The target was eukaryotic translation initiation factor 5A, with this sequence: MADDDFTVAESGASSTFPMQCSALRKNGYVMLKGRPCKIVDMSTSKTGKHGHAKVHLVGLDIFTQKKYEDICPSTHNMNVPNVTRKDYQVIDVSDGYIGLLDDSGETREDLKVPDGDLGKEIEKKFSNGEQFVVTVMKALDEEHVVGTKVLT

The starting minibinder had this sequence: SFSGFSPQVRRLLEIQERAVRERGIEDEPEARRYRREALRAAERDDFDEVLELKFELARRFPQ

In silico complex, binder last:
Amino acid sequence: MADDDFTVAESGASSTFPMQCSALRKNGYVMLKGRPCKIVDMSTSKTGKHGHAKVHLVGLDIFTQKKYEDICPSTHNMNVPNVTRKDYQVIDVSDGYIGLLDDSGETREDLKVPDGDLGKEIEKKFSNGEQFVVTVMKALDEEHVVGTKVLT
Amino acid sequence: SFSGFSPQVRRLLEIQERAVRERGIEDEPEARRYRREALRAAERDDFDEVLELKFELARRFPQ
């Protein structure tokens, strides 16, 4: 039984929406163990004479990359997170934070340099004077830099 | 002071000045030229030119 705790707090009306498990697709999104995940593998098995199918889902947390799994009856609803992506040009890296410029000319400085190799890449590119873009993903109440792109 | 420039241009100039200070290049002739050119572009409210000059300076004096 799914825990249907829709606590709407801000934009998007809901942080998730329901979708039948049978409607989920590889490379789509789903909540697994309370985390927003990208589906990287799915398999369906039919174990009953009446076609009652179960879906085995494997997802990666879109922020931490931790793997989560779940099994759901194909007719049950799963929560799907509203995931948004926005690209920003990096204009500053200072004190562990990234200065970002959007295409409207607005800036923000509230996002942290990510941990690990991505953060090291961002700091190196900026210190070398490279112009580049980062992708920011937002899901639920989390918003993080998740990648770099070549500025076009 | 940068109080006479648009907020967007002012932010770029502030970032550039901090970078110049952190890199210890305030007295480098080429750095002074980039900074002077950025101020001239800022007087024209030319955001794109200020942005490009900021990155040109950073490429000339990388960390």
């Amino acid at each position: 039984m799914a825990d249907d705790d829709f606590t709407v707090a801000e934009s998007g009306a809901s942080s998730t929406f329901p979708m039948q498990c049978s409607a989920l697709r590889k490379n789509g999104y789903v909540m697994l163990k309370g985390r927003p995940c990208k589906i990287v593998d799915m398999s369906t098995s039919k174990t009953g004479k009446h076609g009652h199918a179960k879906v085995h889902l494997v997802g990666l947390d879109i922020f931490t990359q931790k793997k989560y799994e779940d099994i759901c009856p194909s007719t049950h609803n799963m929560n799907v997170p509203n995931v948004t992506r926005k690209d920003y040009q990096v204009i500053d890296v200072s004190d562990g934070y990234i200065g970002l410029l959007d295409d409207s000319g607005e800036t923000r400085e509230d996002l942290k340099v990510p941990d690990g190799d991505l953060g090291k890449e961002i700091e190196k590119k900026f210190s070398n004077g490279e112009q580049f873009v980062v992708t920011v993903m937002k899901a639920l109440d989390e918003e993080h830099v998740v990648g770099t792109k070549v500025l076009t | 002071s940068f109080s006479g420039f648009s907020p967007q241009v002012r932010r770029l100039l502030e970032i550039q000045e901090r970078a110049v200070r952190e890199r210890g290049i305030e007295d480098e002739p080429e750095a002074r030229r980039y900074r002077r050119e950025a101020l001239r572009a800022a007087e024209r409210d030319d955001f794109d030119e200020v942005l490009e000059l900021k990155f040109e300076l950073a490429r000339r004096f990388p960390q």

All the structures and binding effects described here came from prediction, and none from measurement.

The first trial made the binder substitution R59->L, in helix 3. The arginine had rested against the target's G129 and hydrogen-bonded to its backbone. The result was a predicted loss, so the starting design stayed. Leucine still touched G129, but its side chain could not donate a hydrogen bond, which may have accounted for the cost.

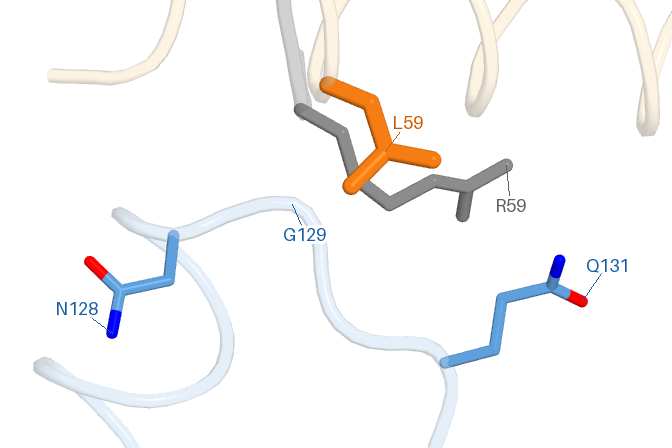
The binder's R59->L, with the old side chain in gray, the new one in orange, and target residues N128, G129 and Q131 in blue. Dashes in these pictures mark polar contacts in a single prediction; the text follows the consensus of the predictions, so the two can differ.

Next came R10->Q, in helix 1, where the arginine had no lasting contact with the target. Predicted binding was essentially unchanged, and the substitution was not kept. Glutamine made no lasting contact either, probably because this position lay away from the interface. Elsewhere, the binder's E52 picked up a hydrogen bond to the target's Q131, to no evident benefit.

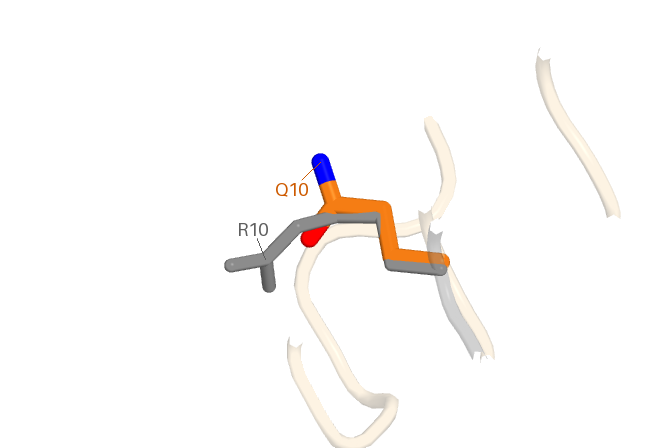
The binder's R10->Q, with no target residue near enough to be drawn.

The third trial, F55->Y, added a hydroxyl to a helix 3 ring that lay against the target's F126, G129, E130 and Q131. This was predicted to weaken binding greatly. The variant could not be placed reliably on the target. Perhaps the site had no room for the hydroxyl, or no partner to satisfy it.

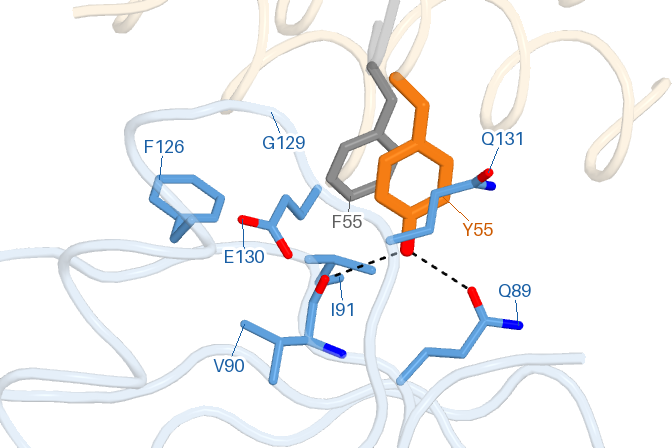
The binder's F55->Y among target residues including I91, F126, E130 and Q131.

At the same position, F55->L put a branched aliphatic side chain in place of the ring that touched the target's F126 and the neighboring loop. A large predicted loss followed, and again no dependable binding arrangement emerged. Together with the tyrosine result, this suggested that the site needed the particular size and flat, nonpolar shape of phenylalanine.

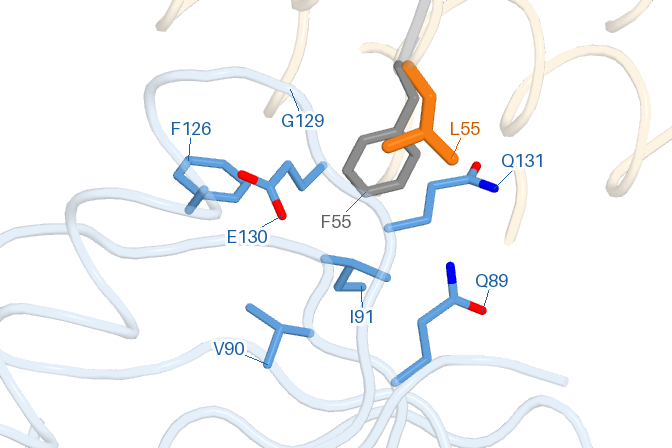
The binder's F55->L, laid onto the earlier design's pose, near target residues including I91, F126 and Q131.

The fifth trial combined E52->R and A58->Q in helix 3. The glutamate had only grazed the target's Q131, and the alanine had lightly touched its S127, N128 and G129. The pair was expected to reduce affinity and was dropped. R52 held no steady contact, while Q58 reached the target's F126. That added contact did not explain the loss, and neither substitution could be singled out.

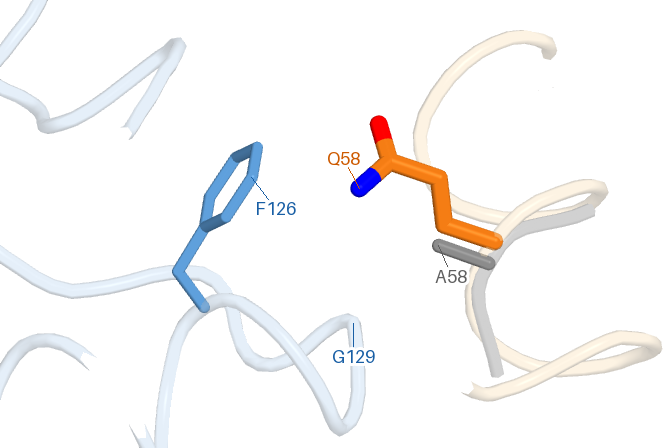
The binder's A58->Q beside target residues F126 and G129.

Another pair followed, L12->M in helix 1 and P62->H in the binder's final loop. The leucine had brushed the target's I91, and the proline its S127 and N128. Together they were predicted to weaken binding sharply. The modelled complex was too uncertain to yield contacts. Either original residue might have supported the binder's own shape, but the trial could not separate them.

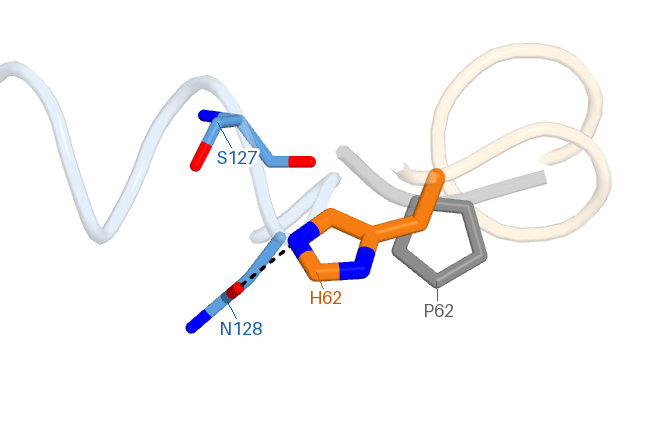
The binder's P62->H next to target residues S127 and N128.

In the seventh trial, I15->Y changed a helix 1 residue that sat against I91 and D92, on a strand of the target. The predicted loss was large, and the starting design remained the best design so far. No trustworthy placement was found for the variant, plausibly because the long aromatic side chain could not fit where the compact isoleucine had.

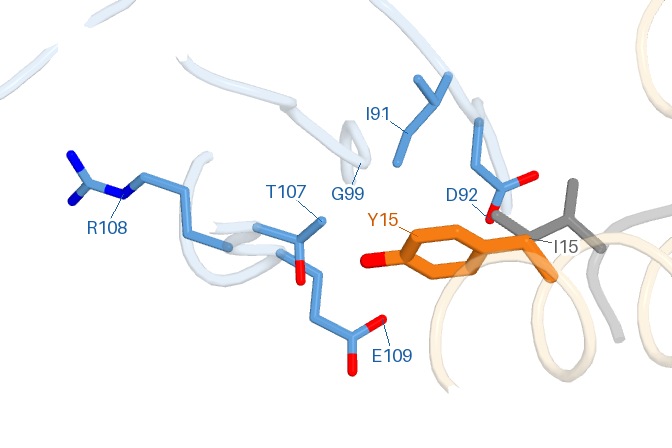
The binder's I15->Y with target residues including I91, D92, T107 and E109.

The eighth trial made A58->L alone, replacing the alanine that skimmed the target's S127, N128 and G129. This brought a predicted gain, and the variant became the best design so far. Leucine reached the ring of the target's F126, a likely source of favorable hydrophobic contact. Glutamine had reached it too, so a nonpolar side chain may have mattered, although the accompanying E52->R clouded that comparison.

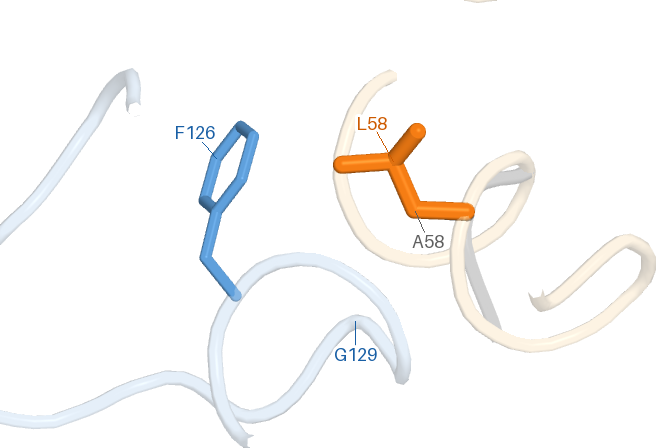
The binder's A58->L beside target residues F126 and G129.

With L58 carried forward, R59->T replaced the arginine that lay against the target's G129 and bonded to its backbone. It was expected to reduce affinity greatly. Threonine kept a hydrogen bond to that backbone but lost the packing, the reverse of leucine. Since neither matched arginine, its long reach and polar tip may have been useful in combination.

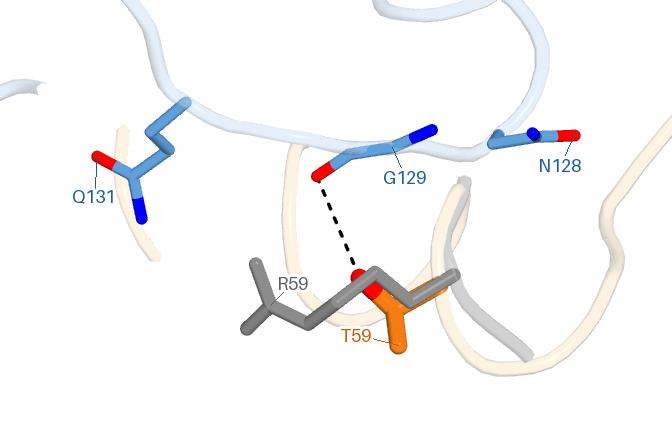
The binder's R59->T near target residues N128, G129 and Q131.

The tenth trial, E52->K, reversed the charge of a helix 3 residue in only glancing contact with the target's Q131. The outcome was a large predicted loss. The variant had no reliable position on the target, and so slight an original contact did not explain so large an effect.

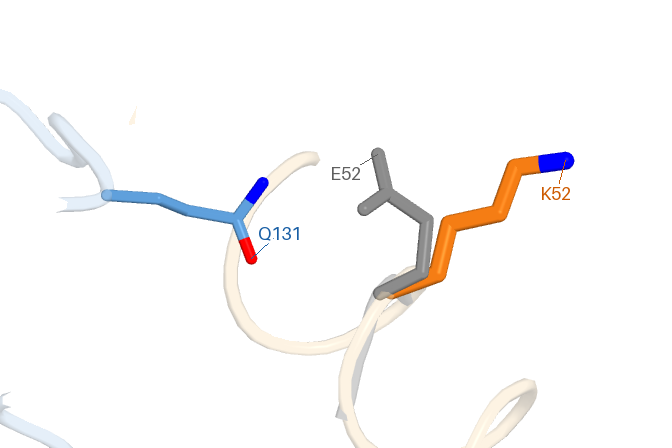
The binder's E52->K, laid onto the earlier design's pose, with target residue Q131.

The eleventh trial changed neighbors in helix 1, E22->R and R23->W. The glutamate had no persistent target contact, and the arginine had hydrogen-bonded to the backbone of the target's S127. The pair was predicted to strengthen binding, and both entered the best design so far. R22 formed a salt bridge with the target's D92 and lay against its S94, with a hydrogen bond there too, while W23 just brushed the target's F126.

Other contacts shifted as well. The binder's Q8, R11 and R18 gained contacts with the target's G105, T107 and E109, respectively, while R11 gave up its salt bridge to the target's D92 and F55 eased away from its E130. Swapping a negative charge for a positive one beside an aspartate probably helped, though this trial alone could not divide the credit.

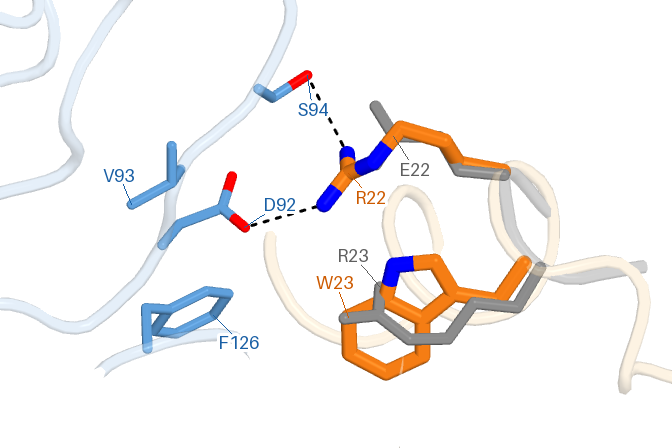
The binder's E22->R and R23->W, with the old binder laid onto the new pose, near target residues D92, V93, S94 and F126.

On that design, A19->I enlarged a helix 1 residue that had made no steady contact with the target. The substitution was expected to enhance affinity and was carried forward. Isoleucine settled against the target's D92 and F126, apparently filling a space that alanine had left open. The binder's W23 now packed against the target's F126 and S127, and R22 added a hydrogen bond to the backbone of its V93. Helix 3 lost some contact with the target's G129 and Q131, seemingly an acceptable price.

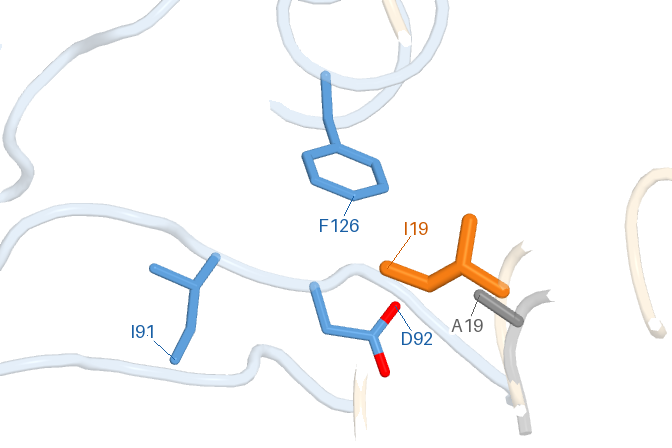
The binder's A19->I with target residues I91, D92 and F126.

The thirteenth trial was R22->V, at the arginine that engaged the target's D92, V93 and S94. Compared with the best design so far, it gave a large predicted loss. No convincing complex was obtained. Valine lacked the length, charge and hydrogen-bond donors for those contacts, and its branching near the backbone may also have suited the helix poorly.

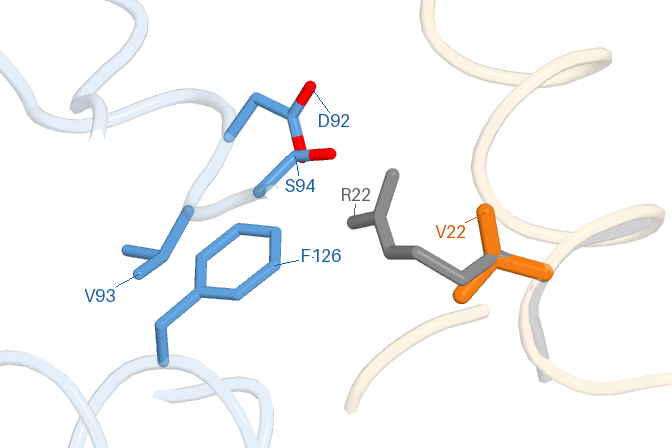
The binder's R22->V, laid onto the earlier design's pose, near target residues D92, V93, S94 and F126.

Then I19->W and E52->F were made together. The isoleucine had rested on the target's D92 and F126, and the glutamate had been at the fringe of its Q131. The combination was predicted to weaken binding severely. W19 still touched F126 and hydrogen-bonded to D92, while F52 found no steady partner. The binder's R22 lost its salt bridge and hydrogen bonds to the target's D92, V93 and S94 and paired with its D95 instead, although L58 and R59 regained interactions with its G129. The bulky tryptophan may have displaced R22, but the loss of E52 could also have contributed.

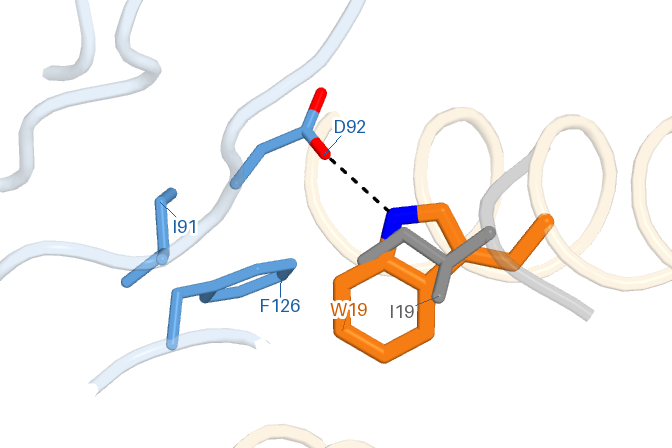
The binder's I19->W with target residues I91, D92 and F126.

The fifteenth trial paired E52->R with K54->M in helix 3. The glutamate had only grazed the target's Q131, whereas the lysine had lain against its I91 and hydrogen-bonded to that residue's backbone. Predicted affinity stayed about level, and the pair was not adopted. M54 preserved the packing without the hydrogen bond, and R52 had no lasting contact. Packing may have been enough at position 54, or the substitutions may have offset each other. The result also cautioned against blaming charge alone for the E52->K outcome.

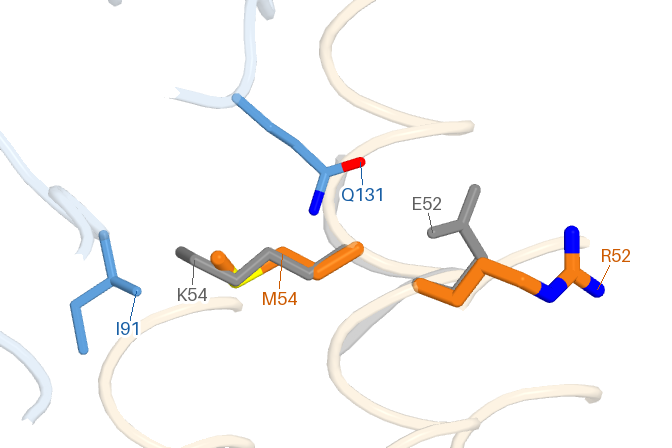
The binder's K54->M and E52->R with target residues I91 and Q131.

Next, S6->E placed a negative charge in the loop before helix 1, where the serine had no regular contact with the target. It made no appreciable difference to predicted binding, and serine stayed. Glutamate did not engage the target either, as seemed reasonable for a position outside the interface.

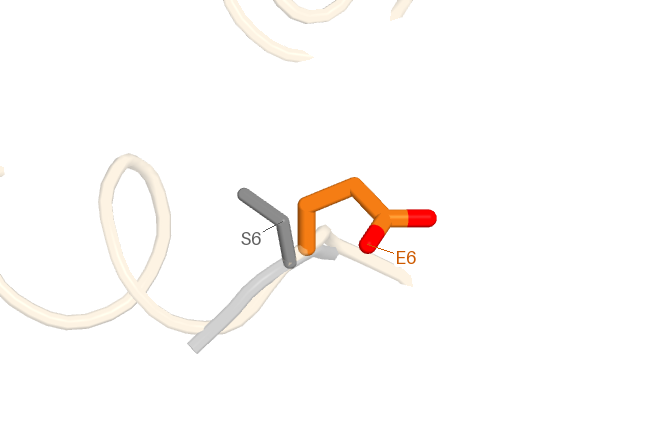
The binder's S6->E, with no target residue close enough to be shown.

The seventeenth trial, R18->E, changed a helix 1 arginine that formed a salt bridge with the target's E109. It was expected to reduce affinity steeply. The binder could no longer be positioned with confidence. A likely reason was that an attraction had become a repulsion, with the new carboxylate facing the acidic patch around the target's D92 and E109.

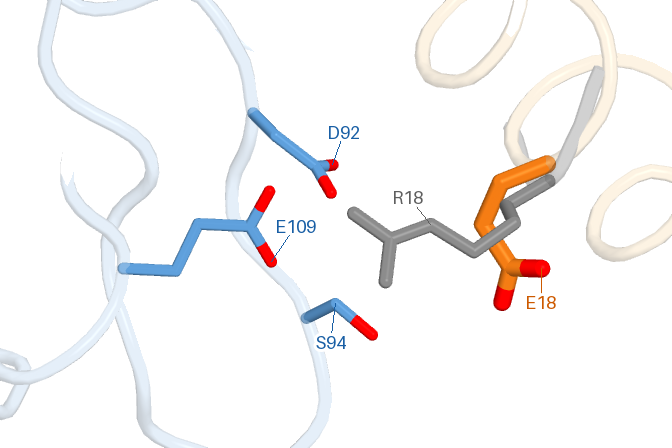
The binder's R18->E, laid onto the earlier design's pose, near target residues D92, S94 and E109.

With R22->Q, a neutral polar side chain replaced the arginine that bonded to the target's D92, V93 and S94. A predicted loss resulted, though a smaller one than with valine. Glutamine made only faint contact with S94. The binder's Q8, R11 and R18 also let go of the target's G105, T107 and E109, and new contacts from R18, E52 and F55 did not compensate. Both replacements at position 22 thus pointed to the value of arginine's charge and reach.

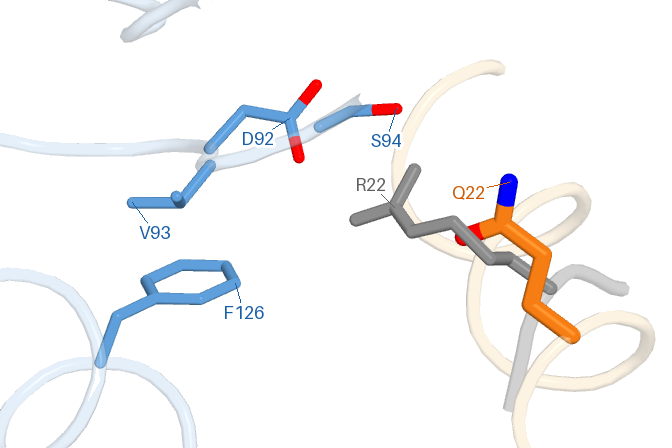
The binder's R22->Q near target residues D92, V93, S94 and F126.

The nineteenth trial, I15->N, put a polar residue of similar size where isoleucine sat against the target's I91 and D92. This was predicted to weaken binding greatly, and the variant had no credible bound arrangement. Taken with the tyrosine result, it suggested that this position needed a side chain both compact and nonpolar.

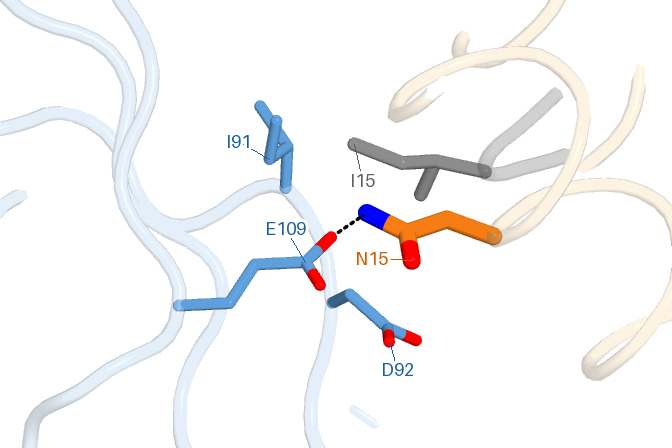
The binder's I15->N with target residues I91, D92 and E109.

The best design overall was therefore the one from the twelfth trial, carrying A19->I, E22->R, R23->W and A58->L. It showed a large predicted gain over the start, and its interface was modelled with confidence.

Its sequence was: SFSGFSPQVRRLLEIQERIVRRWGIEDEPEARRYRREALRAAERDDFDEVLELKFELLRRFPQ

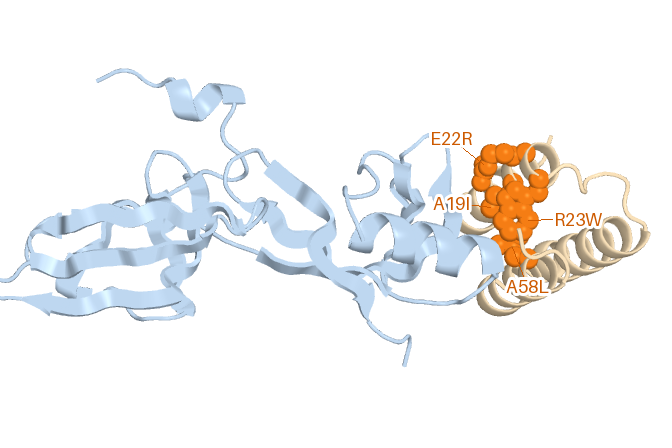
The whole final complex, with the target in pale blue, the binder in pale orange, and the side chains that differ from the start as orange spheres.

For this target, the predictions favored a closely fitted nonpolar center over its I91 and F126. On the binder, that meant isoleucine at positions 15 and 19, phenylalanine at 55 and leucine at 58. The gains from single substitutions both came from growing an alanine into a medium-sized hydrophobic residue that reached the target's F126. The binder's W23 joined that cluster, though it was never tested alone. Its K54 lay against the target's I91, and its F47 and L51, which were never varied, covered the target's L101.

Beside that center, the predictions favored long, positively charged side chains along helix 1. The binder's R22 met the target's D92, V93 and S94, while R18 and the untested R11 paired with its E109. On helix 3, arginine was preferred at position 59, next to the target's G129, and glutamate was the safest choice at 52, for reasons the contacts did not reveal.

The changes to avoid, by these predictions, were a bulky or polar residue at binder position 15, a negative charge at 18, a shorter neutral residue at 22 or 59, and even conservative replacements of F55. Tryptophan at 19 and the substitutions at 12 and 62 were suspect, though each was tried only in a pair, and those at 6 and 10, away from the target, offered no predicted benefit.